A glutamine on one helix of the target, a bacterial KTSC domain-containing protein, touches four side chains of the starting nanobody, more than any other residue at the site. None of these binders has been made or assayed: structures and binding effects alike are predictions.

Target sequence: MNWIETPESSNLTRFGYDKATHVLTVEFKNGGRYNYFDVPQPVFEQMKAAPSKGQFLAKTIKNNYRYARV

Starting nanobody: QVQLVESGGGMVQPGGSLRLSCAASGFTIDKFFMSWVRRAPGKGPEWVSTIQTPELTPSYADSVKGRFTISRDNAKNTLYLQMNSLKPEDTALYYCTAYPLNPRRSSYSGKLYWGQGTQVTVSS

Predicted structure:
């Protein structure tokens, strides 16, 4: 899994995606880490392209996919 | 019913161009992540490109970046893929796919919808 660094984000440190399991992993600047399950690759690829990864997470990911803290 | 019908495939020489179309029915494409996925002989599915909304830049696989352009026409409910500078490695069955922007609040299933595909063959 390749990490995408988000130094421009006030909330996110980095995020990554596992194509085989469809799990999106998000690491927050406070040290919290969350897995979002059953995220299709097109959704992840658009998160990479989003001008604000934090807003994309809040609007498109958080309310639509089950998640767990790791 | 959600339907996706691809067209525009064919045989071209290396360096050639093709434009694929995907006619959608049963839903409006502006409410969906619209993608192209390809399956080369003996390989699994490979994501090619995704377009979502006007305010987001389309995404491309590194292998096609600069050569392929995804676009859509919401009035015709149609997705396109312009493929330029084609290489033998681009030979594949190309599928149009759709996934709802809000899968838990959509009247459509939260699954990927697939067309039947259109064949692209790049060969001298």
């Amino acid at each position: 899994m390749n990490w995408i660094e988000t130094p421009e984000s006030s909330n996110l440190t980095r995020f990554g995606y596992d194509k085989a399991t469809h799990v999106l992993t998000v690491e927050f600047k406070n040290g919290g880490r969350y897995n979002y399950f059953d995220v299709p690759q097109p959704v992840f690829e658009q998160m990479k392209a989003a001008p604000s990864k934090g807003q994309f997470l809040a609007k498109t990911i958080k309310n639509n996919y089950r998640y767990a803290r790791v | 019913q959600v339907q996706l019908v691809e067209s525009g495939g064919g045989m071209v020489q290396p360096g050639g161009s093709l434009r694929l179309s995907c006619a959608a029915s049963g839903f409006t494409i502006d409410k969906f992540f619209m993608s192209w996925v390809r399956r080369a002989p003996g390989k699994g599915p490979e994501w090619v490109s995704t377009i979502q909304t006007p305010e987001l830049t389309p995404s491309y696989a590194d292998s096609v970046k600069g050569r392929f352009t995804i676009s859509r026409d919401n009035a015709k409910n149609t997705l396109y893929l312009q493929m330029n500078s084609l290489k033998p490695e681009d030979t594949a069955l190309y599928y149009c796919t759709a996934y709802p922007l809000n899968p838990r609040r959509s009247s459509y299933s939260g699954k990927l919808y697939w067309g039947q595909g259109t064949q692209v063959t790049v060969s001298s």

Numbering runs sequentially along each chain, without an antibody scheme. Every swap is in the binder, and each trial is built on and compared with the best design so far.

## Trial 1: Two aromatics

Problem: What do Phe33Ala in CDR1 and Tyr99Val in CDR3 do together?

Solution: Predicted binding is greatly reduced, and both are dropped. Phe33 rests against the target's Val43, Gln46 and Phe56, while Tyr99 meets Pro40 and Val43 and hydrogen-bonds to Tyr65. The variant cannot be placed reliably. Smaller side chains probably leave this largely nonpolar surface uncovered, though neither swap can be blamed alone.

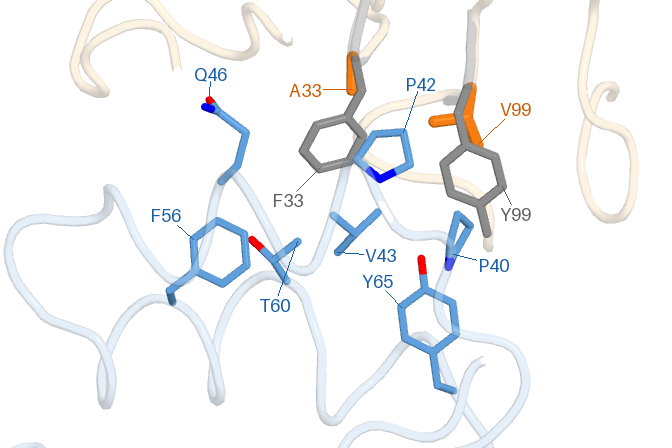
Phe33Ala and Tyr99Val laid onto the earlier pose, with old side chains gray, new ones orange and target residues, including Val43, Phe56 and Tyr65, blue. In every panel, a dashed line is a polar contact in that particular model; the text counts only contacts that most of the models share.

## Trial 2: Proline in CDR2

Problem: How does Thr57Pro fare?

Solution: It is expected to help and is kept. Threonine only grazes the target's Gln46 and Ala49, whereas proline settles against Ala49. Its nonpolar ring suits alanine's methyl group and may also steady the loop.

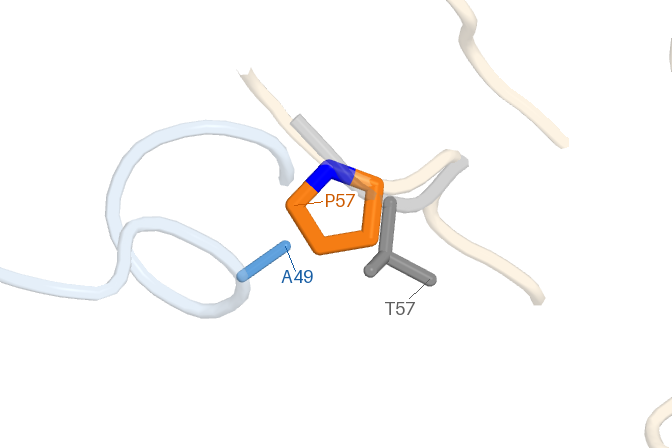
Thr57Pro beside the target's Ala49.

## Trial 3: A ring at 56

Problem: What follows from Leu56Tyr in CDR2?

Solution: Predicted binding is improved, and the swap carries forward. In the best design so far, leucine contacts the target's Ala50 and Phe56. Tyrosine reaches Pro51 as well, plausibly because a flat aromatic face fits well against a proline ring.

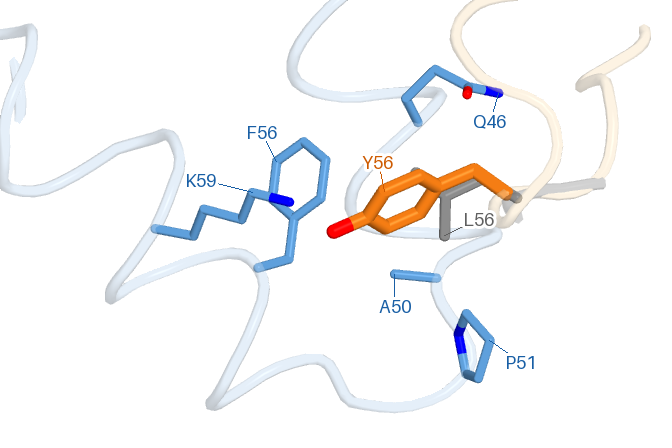
Leu56Tyr with target residues including Ala50, Pro51 and Phe56.

## Trial 4: One smaller, one larger

Problem: What happens with Gln52Ser in CDR2 plus Tyr99Trp in CDR3?

Solution: The pair is expected to help, so both stay. Serine preserves the hydrogen bond to the target's Gln46. Tryptophan gives up the target's Val43 but keeps the Pro40 contact and the hydrogen bond to Tyr65. Elsewhere, binder Phe33 gains contact with target Phe56, and binder Pro103 with Tyr65. The loops may seat more snugly, but the credit cannot be divided.

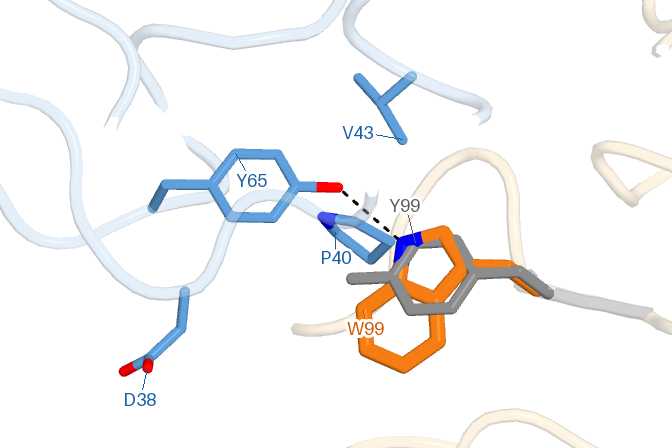
Tyr99Trp near the target's Pro40, Val43 and Tyr65.

## Trial 5: A shorter branch

Problem: Does Leu101Val in CDR3 matter?

Solution: Predicted binding is reduced, so leucine stays. Either residue only brushes the target's Thr60 and Asn64, which explains little. Binder Ser59 loses its hydrogen bond to the backbone of target Glu45, suggesting an indirect effect.

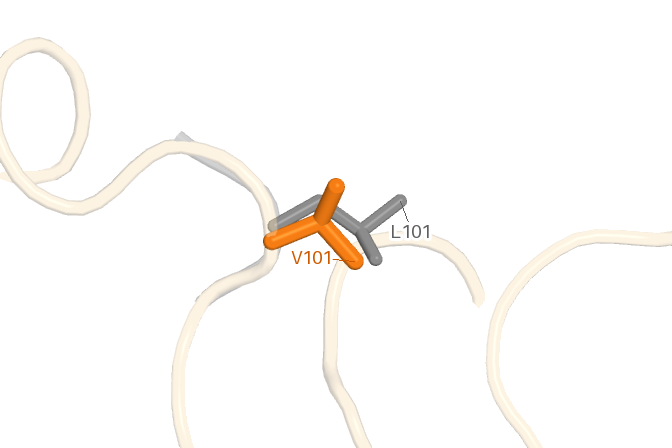
Leu101Val, with no target residue close enough to draw.

## Trial 6: Alanine and aspartate

Problem: How do Thr50Ala in CDR2 and Asn102Asp in CDR3 fare together?

Solution: They are expected to hurt badly, and neither is kept. Thr50 lies against the target's Pro42 and Gln46, while Asn102 skims Asn64. No dependable complex emerges for the variant. Losing threonine's contacts could be responsible, but so could the added charge.

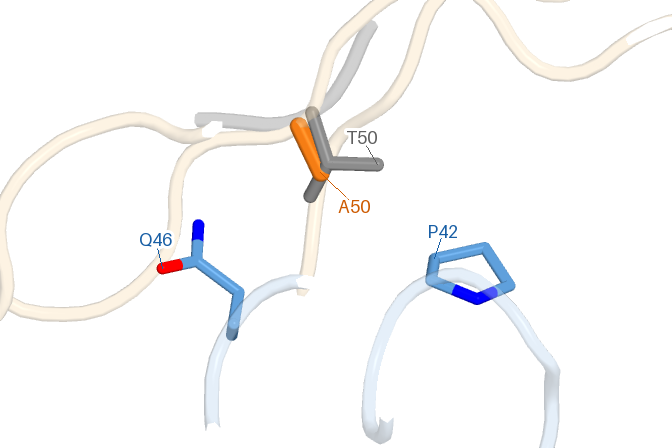
Thr50Ala beside the target's Pro42 and Gln46.

## Trial 7: Histidine at 50

Problem: What does Thr50His do on its own?

Solution: Predicted binding falls sharply, and threonine remains. The variant's placement is too uncertain to assign contacts. Histidine's ring may be too bulky for the space threonine fills beside the target's Pro42 and Gln46.

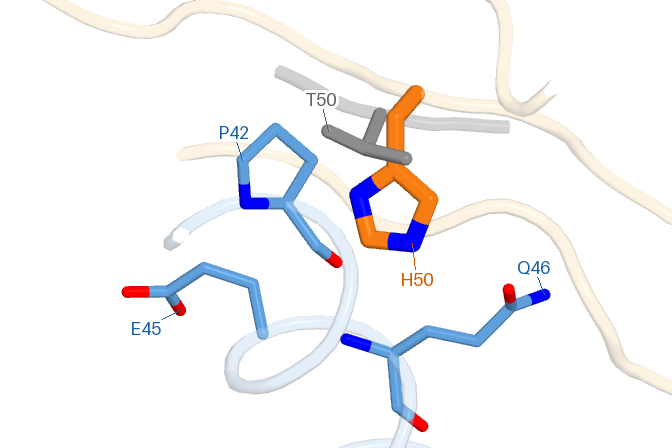
Thr50His with the target's Pro42, Glu45 and Gln46.

## Trial 8: From acid to aromatic

Problem: What is the effect of Glu55Phe in CDR2?

Solution: Predicted binding is about unchanged, so glutamate stays. A salt bridge to the target's Lys59 gives way to a glancing touch on Pro51. The bridge may be worth little, as is common where water competes for charges.

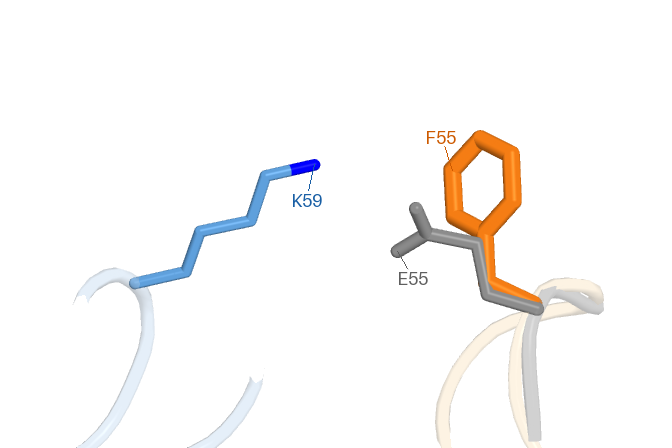
Glu55Phe near the target's Lys59.

## Trial 9: A charge at 50

Problem: How does Thr50Glu compare?

Solution: It is expected to hurt greatly and is discarded. Threonine contacts the target's Pro42 and Gln46, but the glutamate variant has no trustworthy bound position. Extra length and a negative charge near the target's Glu45 are both plausible causes.

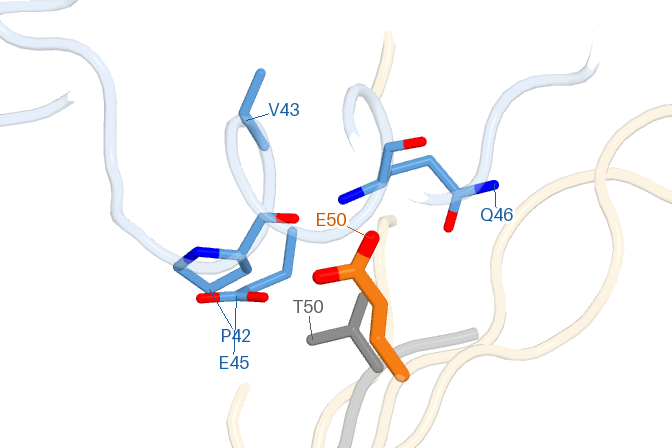
Thr50Glu among the target's Pro42, Val43, Glu45 and Gln46.

## Trial 10: Glycine and tyrosine

Problem: What comes of Glu55Gly in CDR2 with Trp99Tyr in CDR3?

Solution: Predicted binding is much reduced, and both are rejected. Glycine loses the salt bridge to the target's Lys59. Tyrosine keeps the target's Pro40 and Tyr65 and regains Val43, but binder Pro103 loses contact with Tyr65. Since Glu55Phe shed the bridge at little predicted cost, glycine's flexibility or the smaller ring at 99 seems a likelier cause.

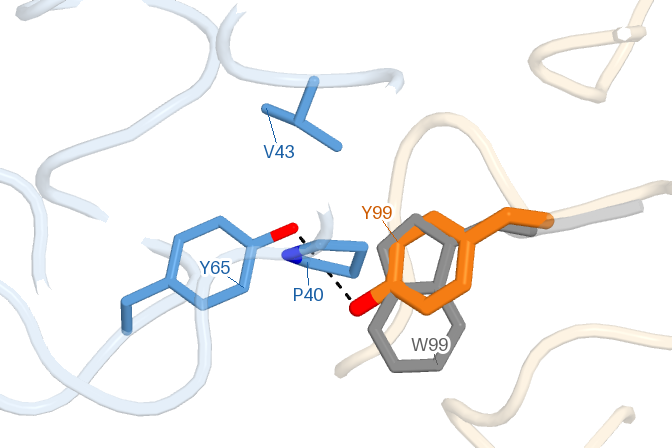
Trp99Tyr with the target's Pro40, Val43 and Tyr65.

## Trial 11: Isoleucine at 50

Problem: What does Thr50Ile bring?

Solution: Predicted binding is reduced, so threonine is retained. Isoleucine keeps the target's Pro42 but trades Gln46 for Glu45. Binder Trp47 and Tyr56 each gain and lose contacts, and Ser59 loses its hydrogen bond to Gln46. Branched like threonine but larger and nonpolar, isoleucine seems to fit only by disturbing its neighbours.

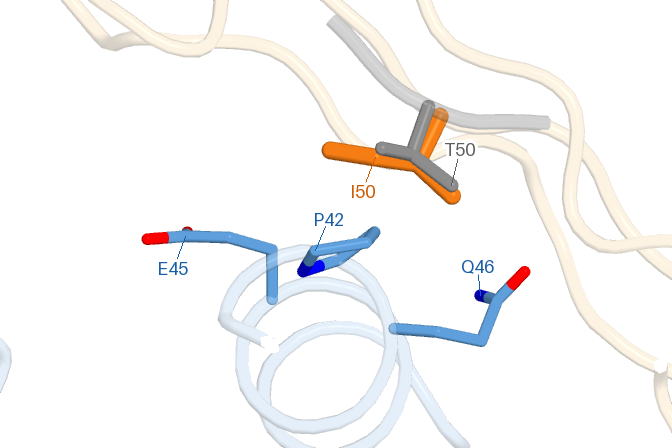
Thr50Ile beside the target's Pro42, Glu45 and Gln46.

## Trial 12: Leucine at 57

Problem: How does CDR2 respond to Pro57Leu?

Solution: The swap is expected to hurt and is dropped. The backbone hydrogen bond to the target's Gln46 survives, but contact with Ala49 disappears. Proline's compact ring appears to meet Ala49 better than either leucine or threonine.

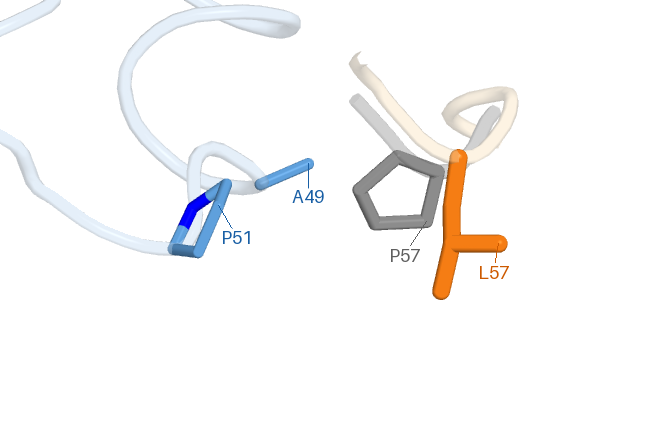
Pro57Leu near the target's Ala49 and Pro51.

## Trial 13: Redistributing bulk

Problem: What results from Ser35Tyr in CDR1 with Leu101Gly in CDR3?

Solution: Predicted binding drops steeply, and neither carries forward. Ser35 lightly touches the target's Pro42, as Leu101 does Thr60 and Asn64. The variant finds no convincing placement. Tyrosine might crowd Pro42, or glycine might loosen CDR3; this trial cannot separate them.

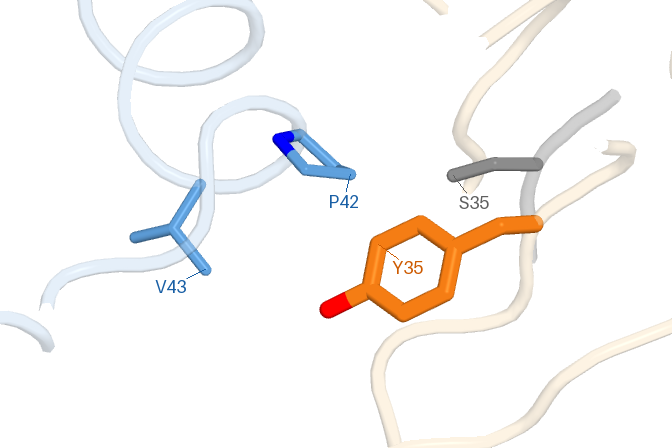
Ser35Tyr with the target's Pro42 and Val43.

## Trial 14: Asparagine at 58

Problem: Does Pro58Asn in CDR2 change anything?

Solution: It is expected to hurt, so proline stays. Both residues only graze the target's Gln46, leaving the result unexplained by contacts. Proline may hold the loop in a useful shape.

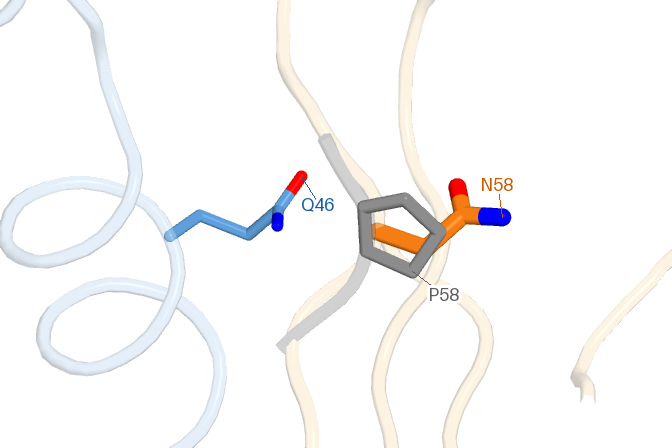
Pro58Asn beside the target's Gln46.

## Trial 15: Same charges

Problem: What do Glu55Asp in CDR2 and Arg104Lys in CDR3 do together?

Solution: They leave predicted binding essentially unchanged and are not adopted. Aspartate maintains the salt bridge to the target's Lys59, and lysine the contact with Asn64. Arginine's close approach to the like-charged target Arg66 disappears, without evident net benefit.

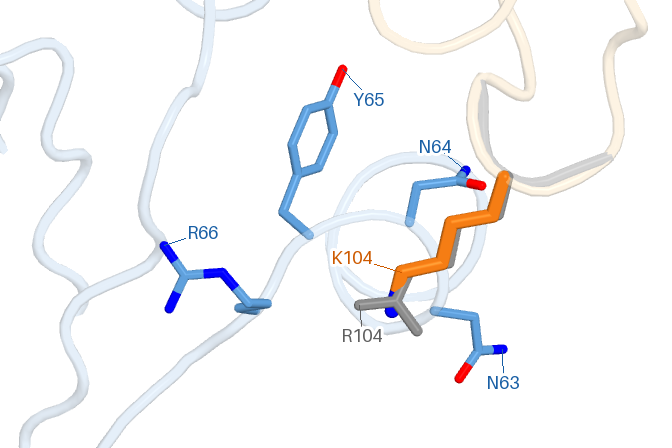
Arg104Lys near the target's Asn63, Asn64, Tyr65 and Arg66.

## Trial 16: Serine at 103

Problem: How does Pro103Ser in CDR3 turn out?

Solution: Predicted binding is reduced, and proline remains. Proline lies against the target's Asn64 and Tyr65. Serine instead hydrogen-bonds with Asn64, as does the backbone of binder Arg104. These bonds replace ones to water and may not repay the lost packing and rigidity.

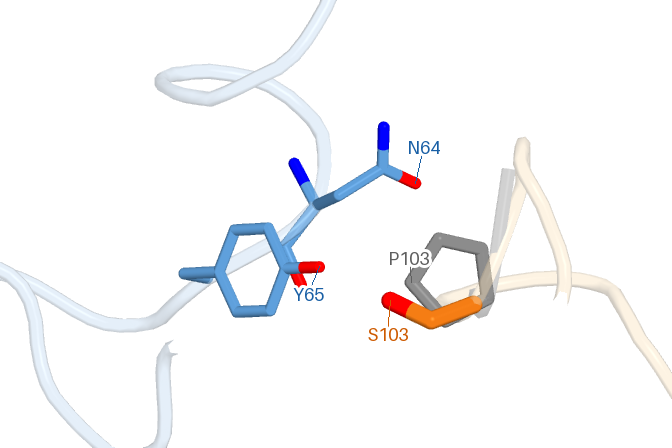
Pro103Ser with the target's Asn64 and Tyr65.

## Trial 17: A ring at 102

Problem: What does Asn102Phe in CDR3 do?

Solution: Little change in binding is predicted, so asparagine stays. Phenylalanine turns a faint touch on the target's Asn64 into fuller contact, but a polar amide probably offers a nonpolar ring little reward.

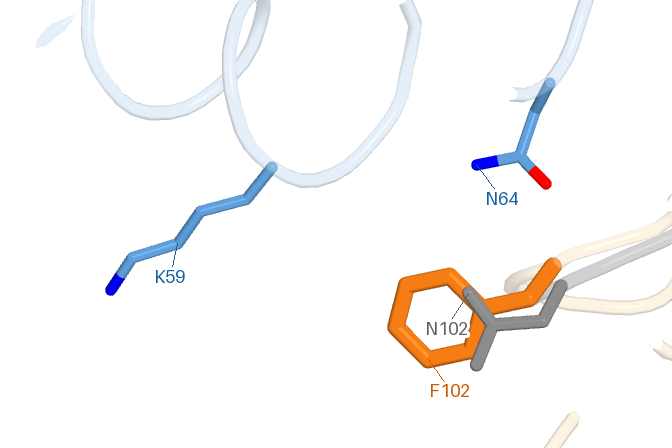
Asn102Phe near the target's Lys59 and Asn64.

## The overall best

The best design comes from trial 4 and carries Gln52Ser, Leu56Tyr, Thr57Pro and Tyr99Trp. Its predicted binding is greatly improved over the start, and its interface is modelled with confidence.

Final sequence: QVQLVESGGGMVQPGGSLRLSCAASGFTIDKFFMSWVRRAPGKGPEWVSTISTPEYPPSYADSVKGRFTISRDNAKNTLYLQMNSLKPEDTALYYCTAWPLNPRRSSYSGKLYWGQGTQVTVSS

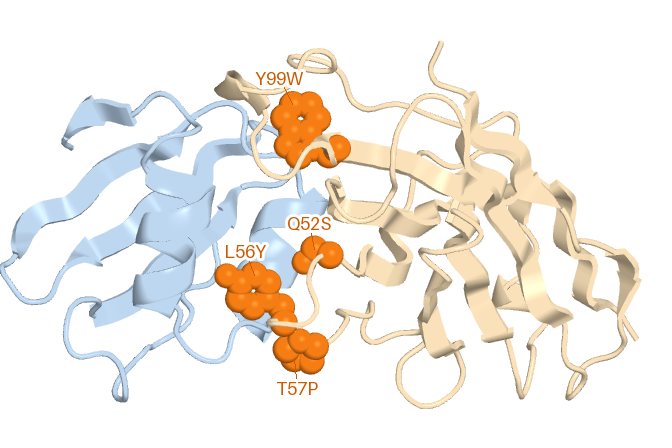
The whole final complex, with the target pale blue, the binder pale orange and side chains that differ from the start as orange spheres.

## What this target wants

The predictions favor small polar side chains around the target's Gln46: binder Thr50 fits against it, while Ser52, Ser59 and the backbone of Pro57 supply hydrogen bonds. Around this centre they favor aromatics. Binder Phe33 covers the target's Val43 and Phe56, Tyr56 meets Ala50, Pro51 and Phe56, framework Trp47 rests on Gln41 and Glu45, and Trp99 spans Pro40 and Tyr65. Proline is preferred at binder positions 57, 58 and 103, and leucine over valine at 101.

The predictions argue against larger or charged residues at binder position 50, shrinking the aromatics at 33 and 99 together, and replacing those prolines, even for extra hydrogen bonds. Positions 55 and 102 each accept phenylalanine, but with no predicted gain.